# Design review: a minibinder against a Gordonia DUF3263 domain-containing protein

The target was a DUF3263 domain-containing protein from Gordonia.

Target sequence: MARSATVGHADELIRFARAWAPFGGPGDEVFVTFGVGQAEFYQRVMSALATNSGGLPVCEAADLQRHCRRQLALLRAGARPSR

Starting binder sequence: SLEEEAKELAEKIKKLLEELGAKEIEIEFEGKAITVEAKLNEVELVLAFLKDGDVAINVYEEGEIIPNAEEENEELKELAKELREEVKDYLKSQ

Backbone model:
């Protein structure tokens, strides 16, 4: 089924993030689905939330934004060189 | 006890952030990691601590991440260094 002109990539990103957030995030499924790394995925989700909530209630959008920010920080901490 | 150690670490993290002027500090223990959110002046800080001792600080201004903020800010670099030392001891004891 063809995607409507008003349903964009941003809505798809938000729906994917919502589906996986209860499980701690999608992990490697991001690359399979969107062809990008996890850090870029979360950055894109936050950008989508800032410009298009995907129809989420305000509190749910805020919760997802917080989840993405925390996941980005964790990914960055894990990518750092040994101390 | 583990609960007392976590509470002591949370207080140390909170104190270090308060010394920089941070407010609305929220600390969450998430299994093998700790995440912290705080407001500092006009920005929001999101910190993450991992069991291997890694620490990262992301900075947001008006909802947008500021690239390389930690690397370009001596105060944030020192904060990360201090927190790494505190977190390292706690997480190794777990």
């Amino acid at each position: 089924m063809a995607r409507s002109a008003t349903v964009g990539h941003a809505d798809e990103l938000i729906r994917f993030a919502r589906a996986w957030a209860p499980f701690g995030g999608p992990g490697d499924e991001v690359f399979v689905t969107f062809g990008v790394g996890q850090a870029e995925f979360y950055q894109r989700v936050m950008s989508a939330l800032a410009t298009n909530s995907g129809g989420l209630p305000v509190c749910e959008a805020a919760d997802l934004q917080r989840h993405c920010r925390r996941q980005l920080a964790l990914l960055r901490a894990g990518a750092r060189p040994s101390r | 006890s583990l609960e007392e150690e976590a509470k002591e670490l949370a207080e140390k993290i909170k104190k270090l952030l308060e010394e920089l002027g941070a407010k609305e500090i929220e600390i969450e223990f998430e299994g093998k990691a700790i995440t912290v959110e705080a407001k500092l002046n006009e920005v929001e800080l999101v910190l993450a601590f991992l069991k291997d001792g890694d620490v990262a600080i992301n900075v947001y201004e008006e909802g947008e991440i500021i690239p390389n903020a930690e690397e370009e800010n001596e105060e944030l670099k020192e904060l990360a260094k201090e927190l790494r030392e505190e977190v390292k001891d706690y997480l190794k004891s777990q």

Every structure and binding outcome described here was computed, and none was measured.

## Mutant 1

The predicted binding call for E26->Q, A33->E, E37->D and L50->V was essentially no change, so the starting design remained the current lead. Binder Q26 gained a hydrogen bond to target R66, and D37 formed a salt bridge with that arginine but stopped packing against target R70. Binder E33 settled against target L74, and V50 kept the contact with target A77. Binder T35 lost its backbone hydrogen bond to R70, so gains and losses may have cancelled.

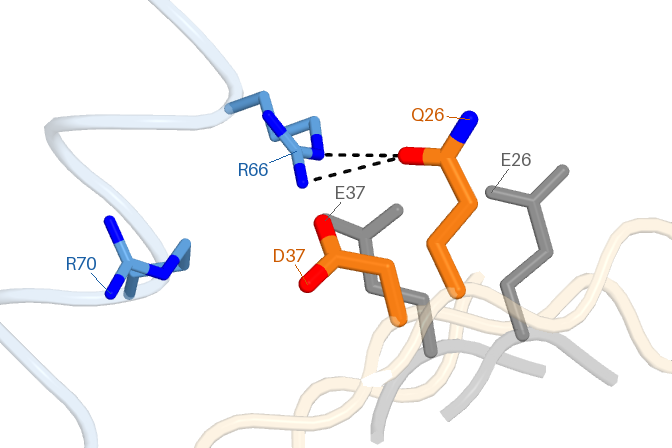
E37->D and E26->Q near target R66 and R70, with old side chains in gray, new ones in orange and target residues in blue. Here and below, any dashes link polar atoms that lie close in one sampled model; the text follows the consensus of the predictions, so the two can differ.

## Mutant 2

The affinity of the E70->V, R84->T mutant was predicted to stay about level with the current lead, and neither substitution was kept. Binder loop residue E70 gave up salt bridges to target R76 and R80, while binder R84, in the second helix, no longer placed a positive charge against target R83. Relief of that repulsion may have offset the lost attraction.

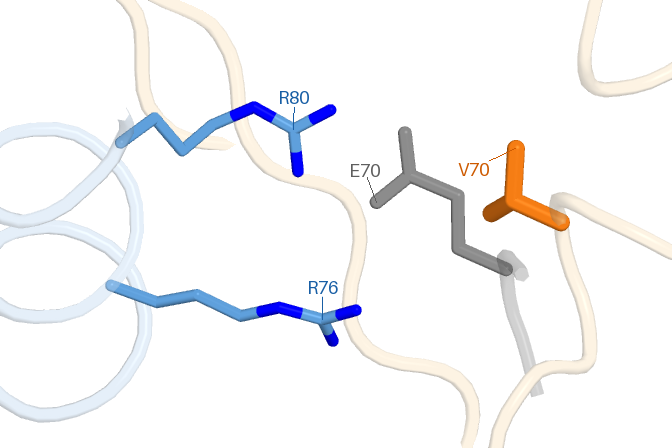
E70->V with target R76 and R80.

## Mutant 3

With N58->D in place, predicted binding rose, and this mutant became the current lead. On the binder's fourth strand, a hydrogen bond to target R76 became a salt bridge, and the aspartate also packed against target A73. Aspartate is nearly the same shape as asparagine, so it probably supplied a complementary charge without needing more room.

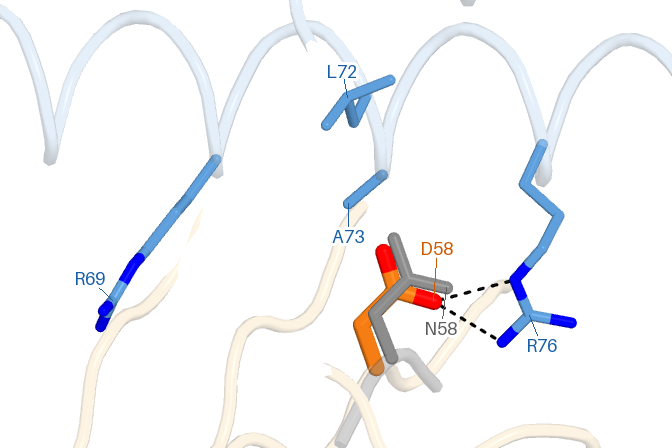
N58->D among target R69, L72, A73 and R76.

## Mutant 4

The computed binding call for E30->S, E44->N, A48->E and Y60->D was a large loss. No reliable complex emerged. In the current lead, binder E30 hydrogen-bonded to target Q71, E44 and Y60 both engaged target R69, and A48 sat against target A73 and L74. Putting a charge on that nonpolar patch was one plausible cause among several.

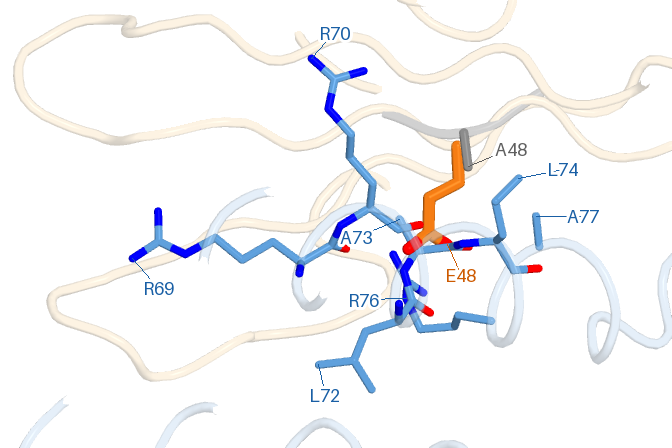
A48->E laid onto the earlier design's pose, near target A73, L74 and A77.

## Mutant 5

The V36->W, D58->E mutant's modelled affinity sank far below the current lead. Binder position 36 only grazed target R70 before and after, and E58 kept the salt bridge to target R76. However, binder T35, E37 and V46 all stopped packing against R70, despite new packing on target R69 and A73. Either the bulky tryptophan or the longer acid may have shifted the sheet along the target helix.

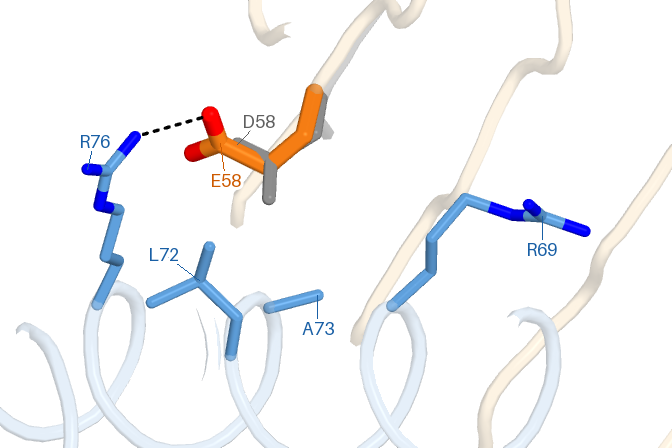
D58->E with target R69, L72, A73 and R76.

## Mutant 6

With A48->F and D54->E in place, predicted binding fell sharply, and the binder could not be placed with confidence. Binder A48 had fitted against target A73 and L74, and D54 had formed a salt bridge with target R83. A phenyl ring was probably too large for the alanine's site, although the two substitutions were not tested separately.

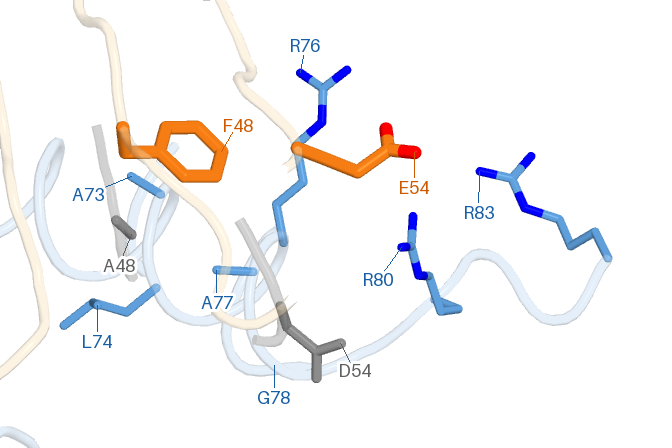
A48->F and D54->E near target A73, L74, A77 and R83.

## Mutant 7

The predicted binding call for E26->Y and Y60->I was a heavy loss, with no dependable bound arrangement. Binder E26 had paired with target R66 and R70, and Y60 had lain against target R69. Losing the charge, the flat aromatic face or both could have been responsible.

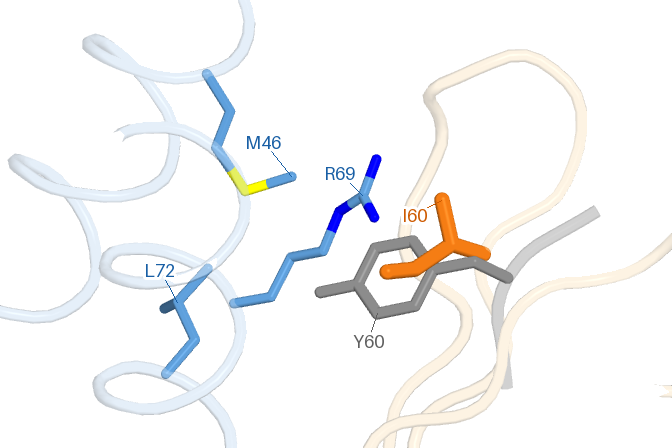
Y60->I beside target M46, R69 and L72.

## Mutant 8

The computed affinity of the I27->D, V46->D, G53->Q, E70->H mutant dropped far below the current lead. Binder D46 gained a salt bridge to target R69 but left target R70, and binder H70 lost the salt bridges to target R76 and R80. Binder D27 made no steady contact, and Q53 only brushed the target. The backbone hydrogen bonds from binder V55 and V57's predecessor I57 to R80 and R76 also disappeared, suggesting a wider loosening that one new charge pair could not repay.

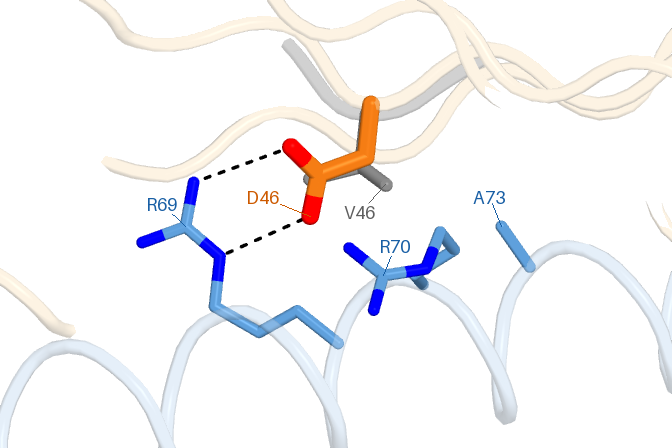
V46->D with target R69, R70 and A73.

## Mutant 9

With V46->Y and D54->S in place, modelled binding rose, and both were carried forward. On the binder's third strand, valine had packed against target R69 and R70, and tyrosine extended that contact to target R66. Binder S54 gave up the salt bridge to target R83 and kept only glancing contacts. Aromatic rings lie well against arginine side chains, so the tyrosine was the likelier contributor, though it was not tested alone.

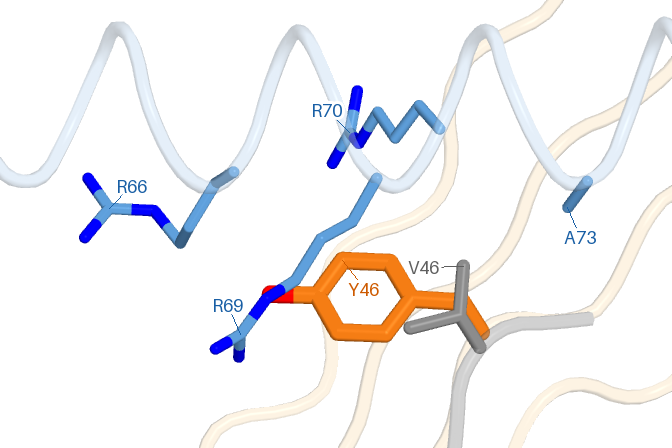
V46->Y among target R66, R69, R70 and A73.

## Mutant 10

The predicted binding call for V43->L, I57->V, I65->L and E70->D was a gain, making this mutant the current lead. Binder positions 43 and 65 had no steady target contact before or after. Binder V57 retained the backbone hydrogen bond to target R76, and D70 retained the salt bridges to target R76 and R80. The contacts did not explain the improvement.

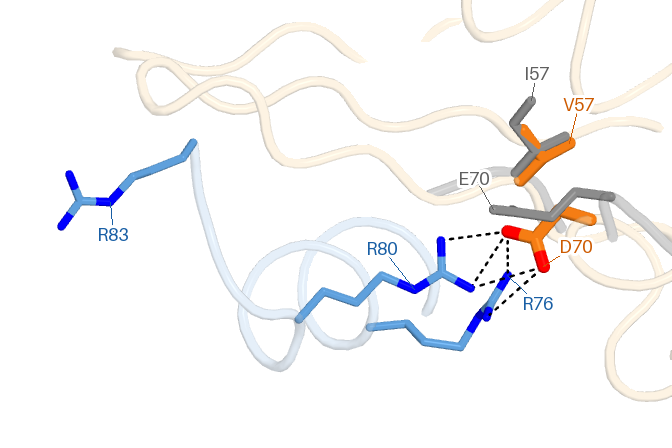
E70->D and I57->V with target R76, R80 and R83.

## Mutant 11

The A33->P, Y46->F, L50->A, Y60->T mutant's affinity was predicted to sink far below the current lead, and no trustworthy complex was found. The substitutions shortened the binder side chains resting on target A77 (L50) and on target M46 and R69 (Y60), and removed the hydroxyl from Y46. Proline may also have distorted the binder's second strand. No single cause could be assigned.

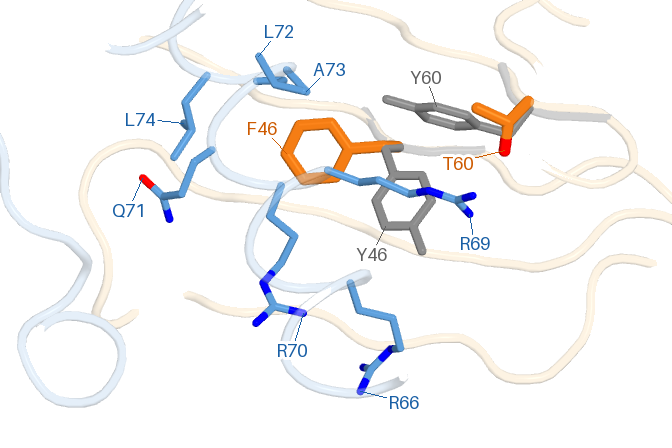
Y46->F and Y60->T laid onto the earlier design's pose, near target R66, R69 and R70.

## Mutant 12

With Y60->R in place, computed binding fell steeply, leaving the binder's placement uncertain. The tyrosine had packed against target M46 and R69. This lone substitution showed that the position was sensitive, probably because it exchanged aromatic packing for a positive charge beside a target arginine.

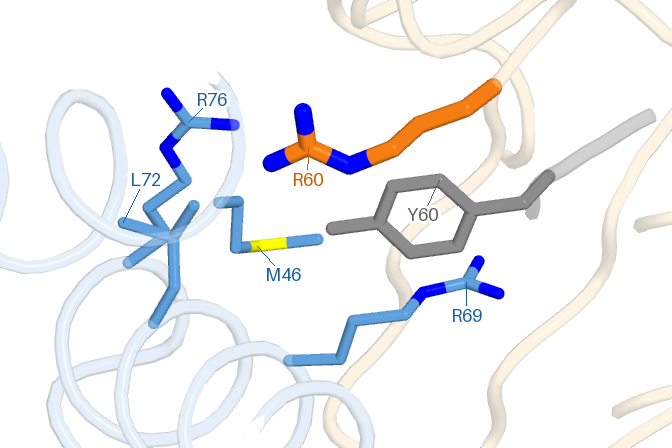
Y60->R near target M46, R69, L72 and R76.

## Mutant 13

The modelled binding call for E37->M and S54->R was no appreciable change, and the current lead stood. Binder M37 lost the salt bridges to target R66 and R70, and D52 lost contact with target S82. Binder R54, however, packed against target G78 and R80 and hydrogen-bonded to their backbone. Gains at one end of the site may have balanced losses at the other.

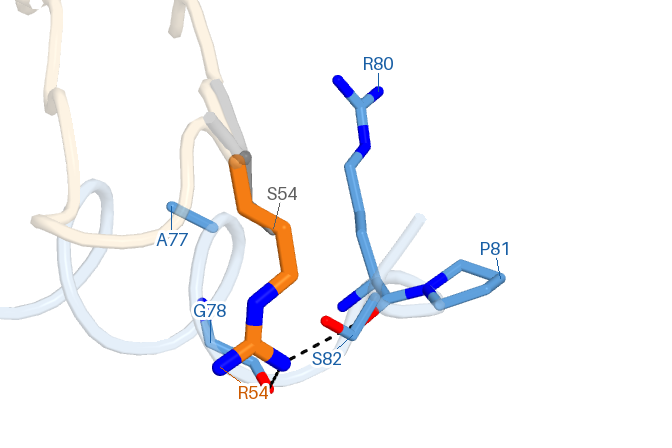
S54->R with target A77, G78, R80, P81 and S82.

## Mutant 14

The S54->G, Y60->L mutant's predicted affinity sank below the current lead. Binder L60 still lay against target R69 but no longer reached target M46. Binder position 54 stayed marginal, and D52 lost its contact with target S82. Leucine seemed only a partial replacement for the ring, although glycine may also have loosened the fourth strand.

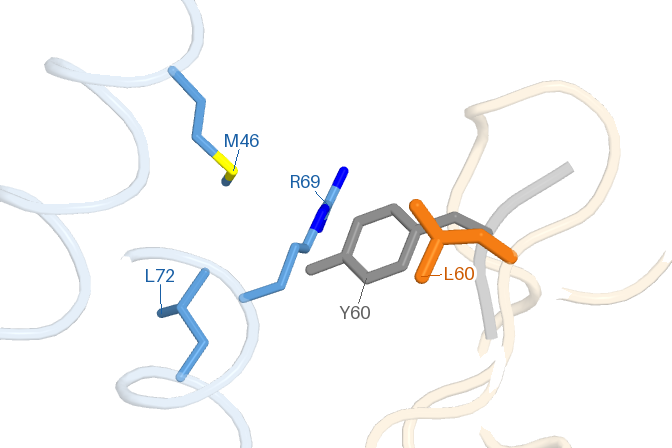
Y60->L beside target M46, R69 and L72.

## Mutant 15

With E26->Q, E30->V, Y46->F and D58->V in place, predicted binding fell a long way, and no credible complex was obtained. Binder E26 had only grazed target R66, but E30 and D58 had formed salt bridges with target R70 and R76, respectively. Stripping acids from a surface facing arginines was a likely cause, and any effect of losing the Y46 hydroxyl could not be separated from it.

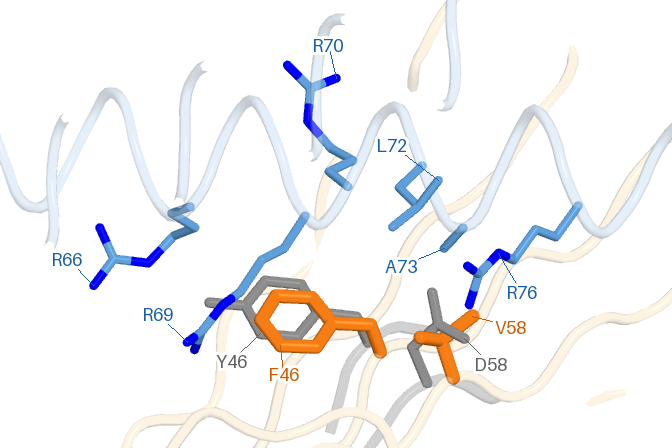
Y46->F and D58->V among target R66, R69, R70, A73 and R76.

## Mutant 16

The computed binding call for T35->N, L50->M, Y60->R and E71->Q was a large loss, without a well-defined complex. Binder T35 had packed against target R70 and L74, L50 had rested on target A77, and E71 had paired with target R80. Y60->R had done similar damage alone, so this mutant revealed little about the other three substitutions.

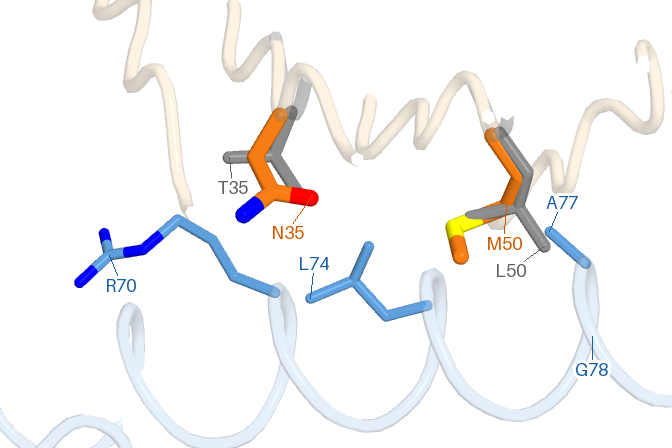
T35->N and L50->M laid onto the earlier design's pose, near target R70, L74, A77 and G78.

## Mutant 17

The modelled affinity of the G21->K, A48->L, V57->I, Y60->L mutant ended far below the current lead, and its bound position was unresolved. Binder G21 had made no steady target contact, I57 had been present in earlier leads, and L60 had appeared in a milder loss. That cast suspicion on binder L48 crowding target A73 and L74, though it did not prove it.

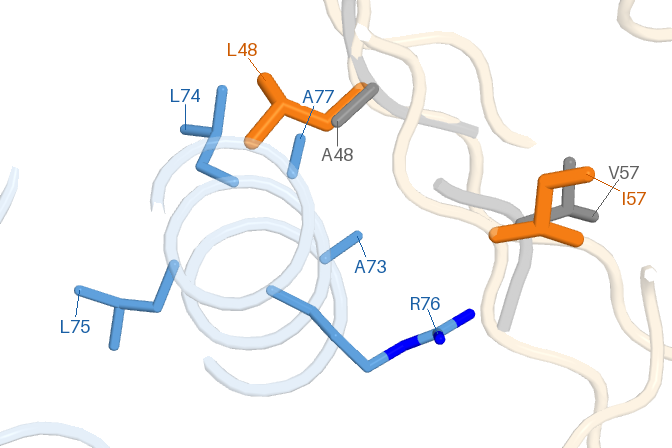
A48->L and V57->I laid onto the earlier design's pose, near target A73, L74, R76 and A77.

## Mutant 18

With D58->Y in place, predicted binding fell drastically, and no reliable fit to the target remained. The binder's aspartate had packed against target A73 while pairing with target R76. Tyrosine removed the charge and added bulk. Because neutral asparagine had supported a complex in the starting design, size was probably much of the problem.

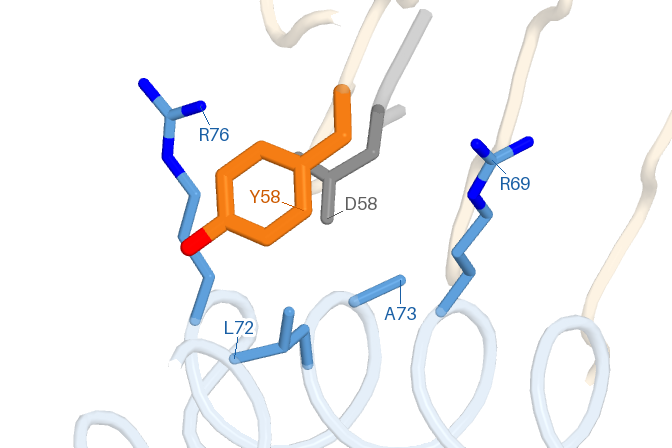
D58->Y with target R69, L72, A73 and R76.

## Mutant 19

The predicted binding call for E26->R, A33->V, E37->S and Y46->H was a loss. Binder R26 brought a like charge close to target R66, S37 lost the salt bridges to target R66 and R70, and H46 kept only target R69 from the tyrosine's contacts. Binder V33 gained packing on target L74, E44 gained packing on R69, and E28 paired with R70, but these apparently did not compensate.

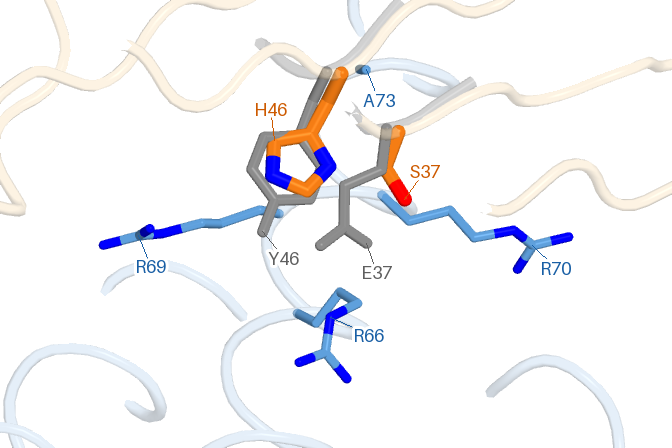
Y46->H and E37->S near target R66, R69, R70 and A73.

## The final design and what this target wants

The best design was mutant 10, which carried V43->L, V46->Y, D54->S, I57->V, N58->D, I65->L and E70->D. It was predicted to bind far better than the starting design, with a confidently modelled interface.

Final binder sequence: SLEEEAKELAEKIKKLLEELGAKEIEIEFEGKAITVEAKLNELELYLAFLKDGSVAVDVYEEGELIPNADEENEELKELAKELREEVKDYLKSQ

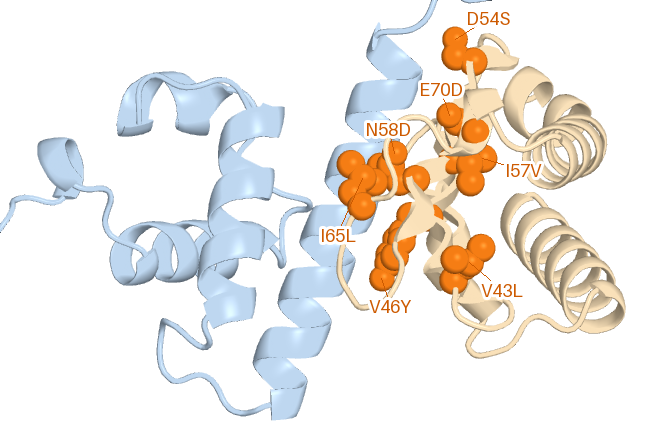
The whole final complex, with the target in pale blue, the binder in pale orange and side chains that differ from the start as orange spheres.

The predictions favored an acidic sheet laid against the target's arginine-rich helix. The clearest preference was for a short acid at binder position 58, facing target R76. Binder E30, E37 and E44 supplied charge partners for target R66, R69 and R70, while binder D70 and E71 served R76 and R80. The backbone of binder V55 and V57 also hydrogen-bonded to those last two arginines. Individual acids at binder positions 37 and 70 could be given up without a net loss when another substitution came with them.

The predictions also favored tyrosine at binder positions 46 and 60, the first lying across target R66, R69 and R70 and the second against target M46 and R69. Every mutant that replaced either tyrosine fared worse, although only Y60->R was tested alone. The target's nonpolar patch of A73, L74 and A77 was covered by binder T35, A48, L50 and A56, and position 48 appeared to need a very small side chain. Binder position 54 seemed more permissive.

The computed results argued against enlarging binder positions 48 or 58, placing positive charge beside target R66 or R69, and removing several interface acids together. Most of that evidence came from combined substitutions, so it was firmest at binder positions 58 and 60.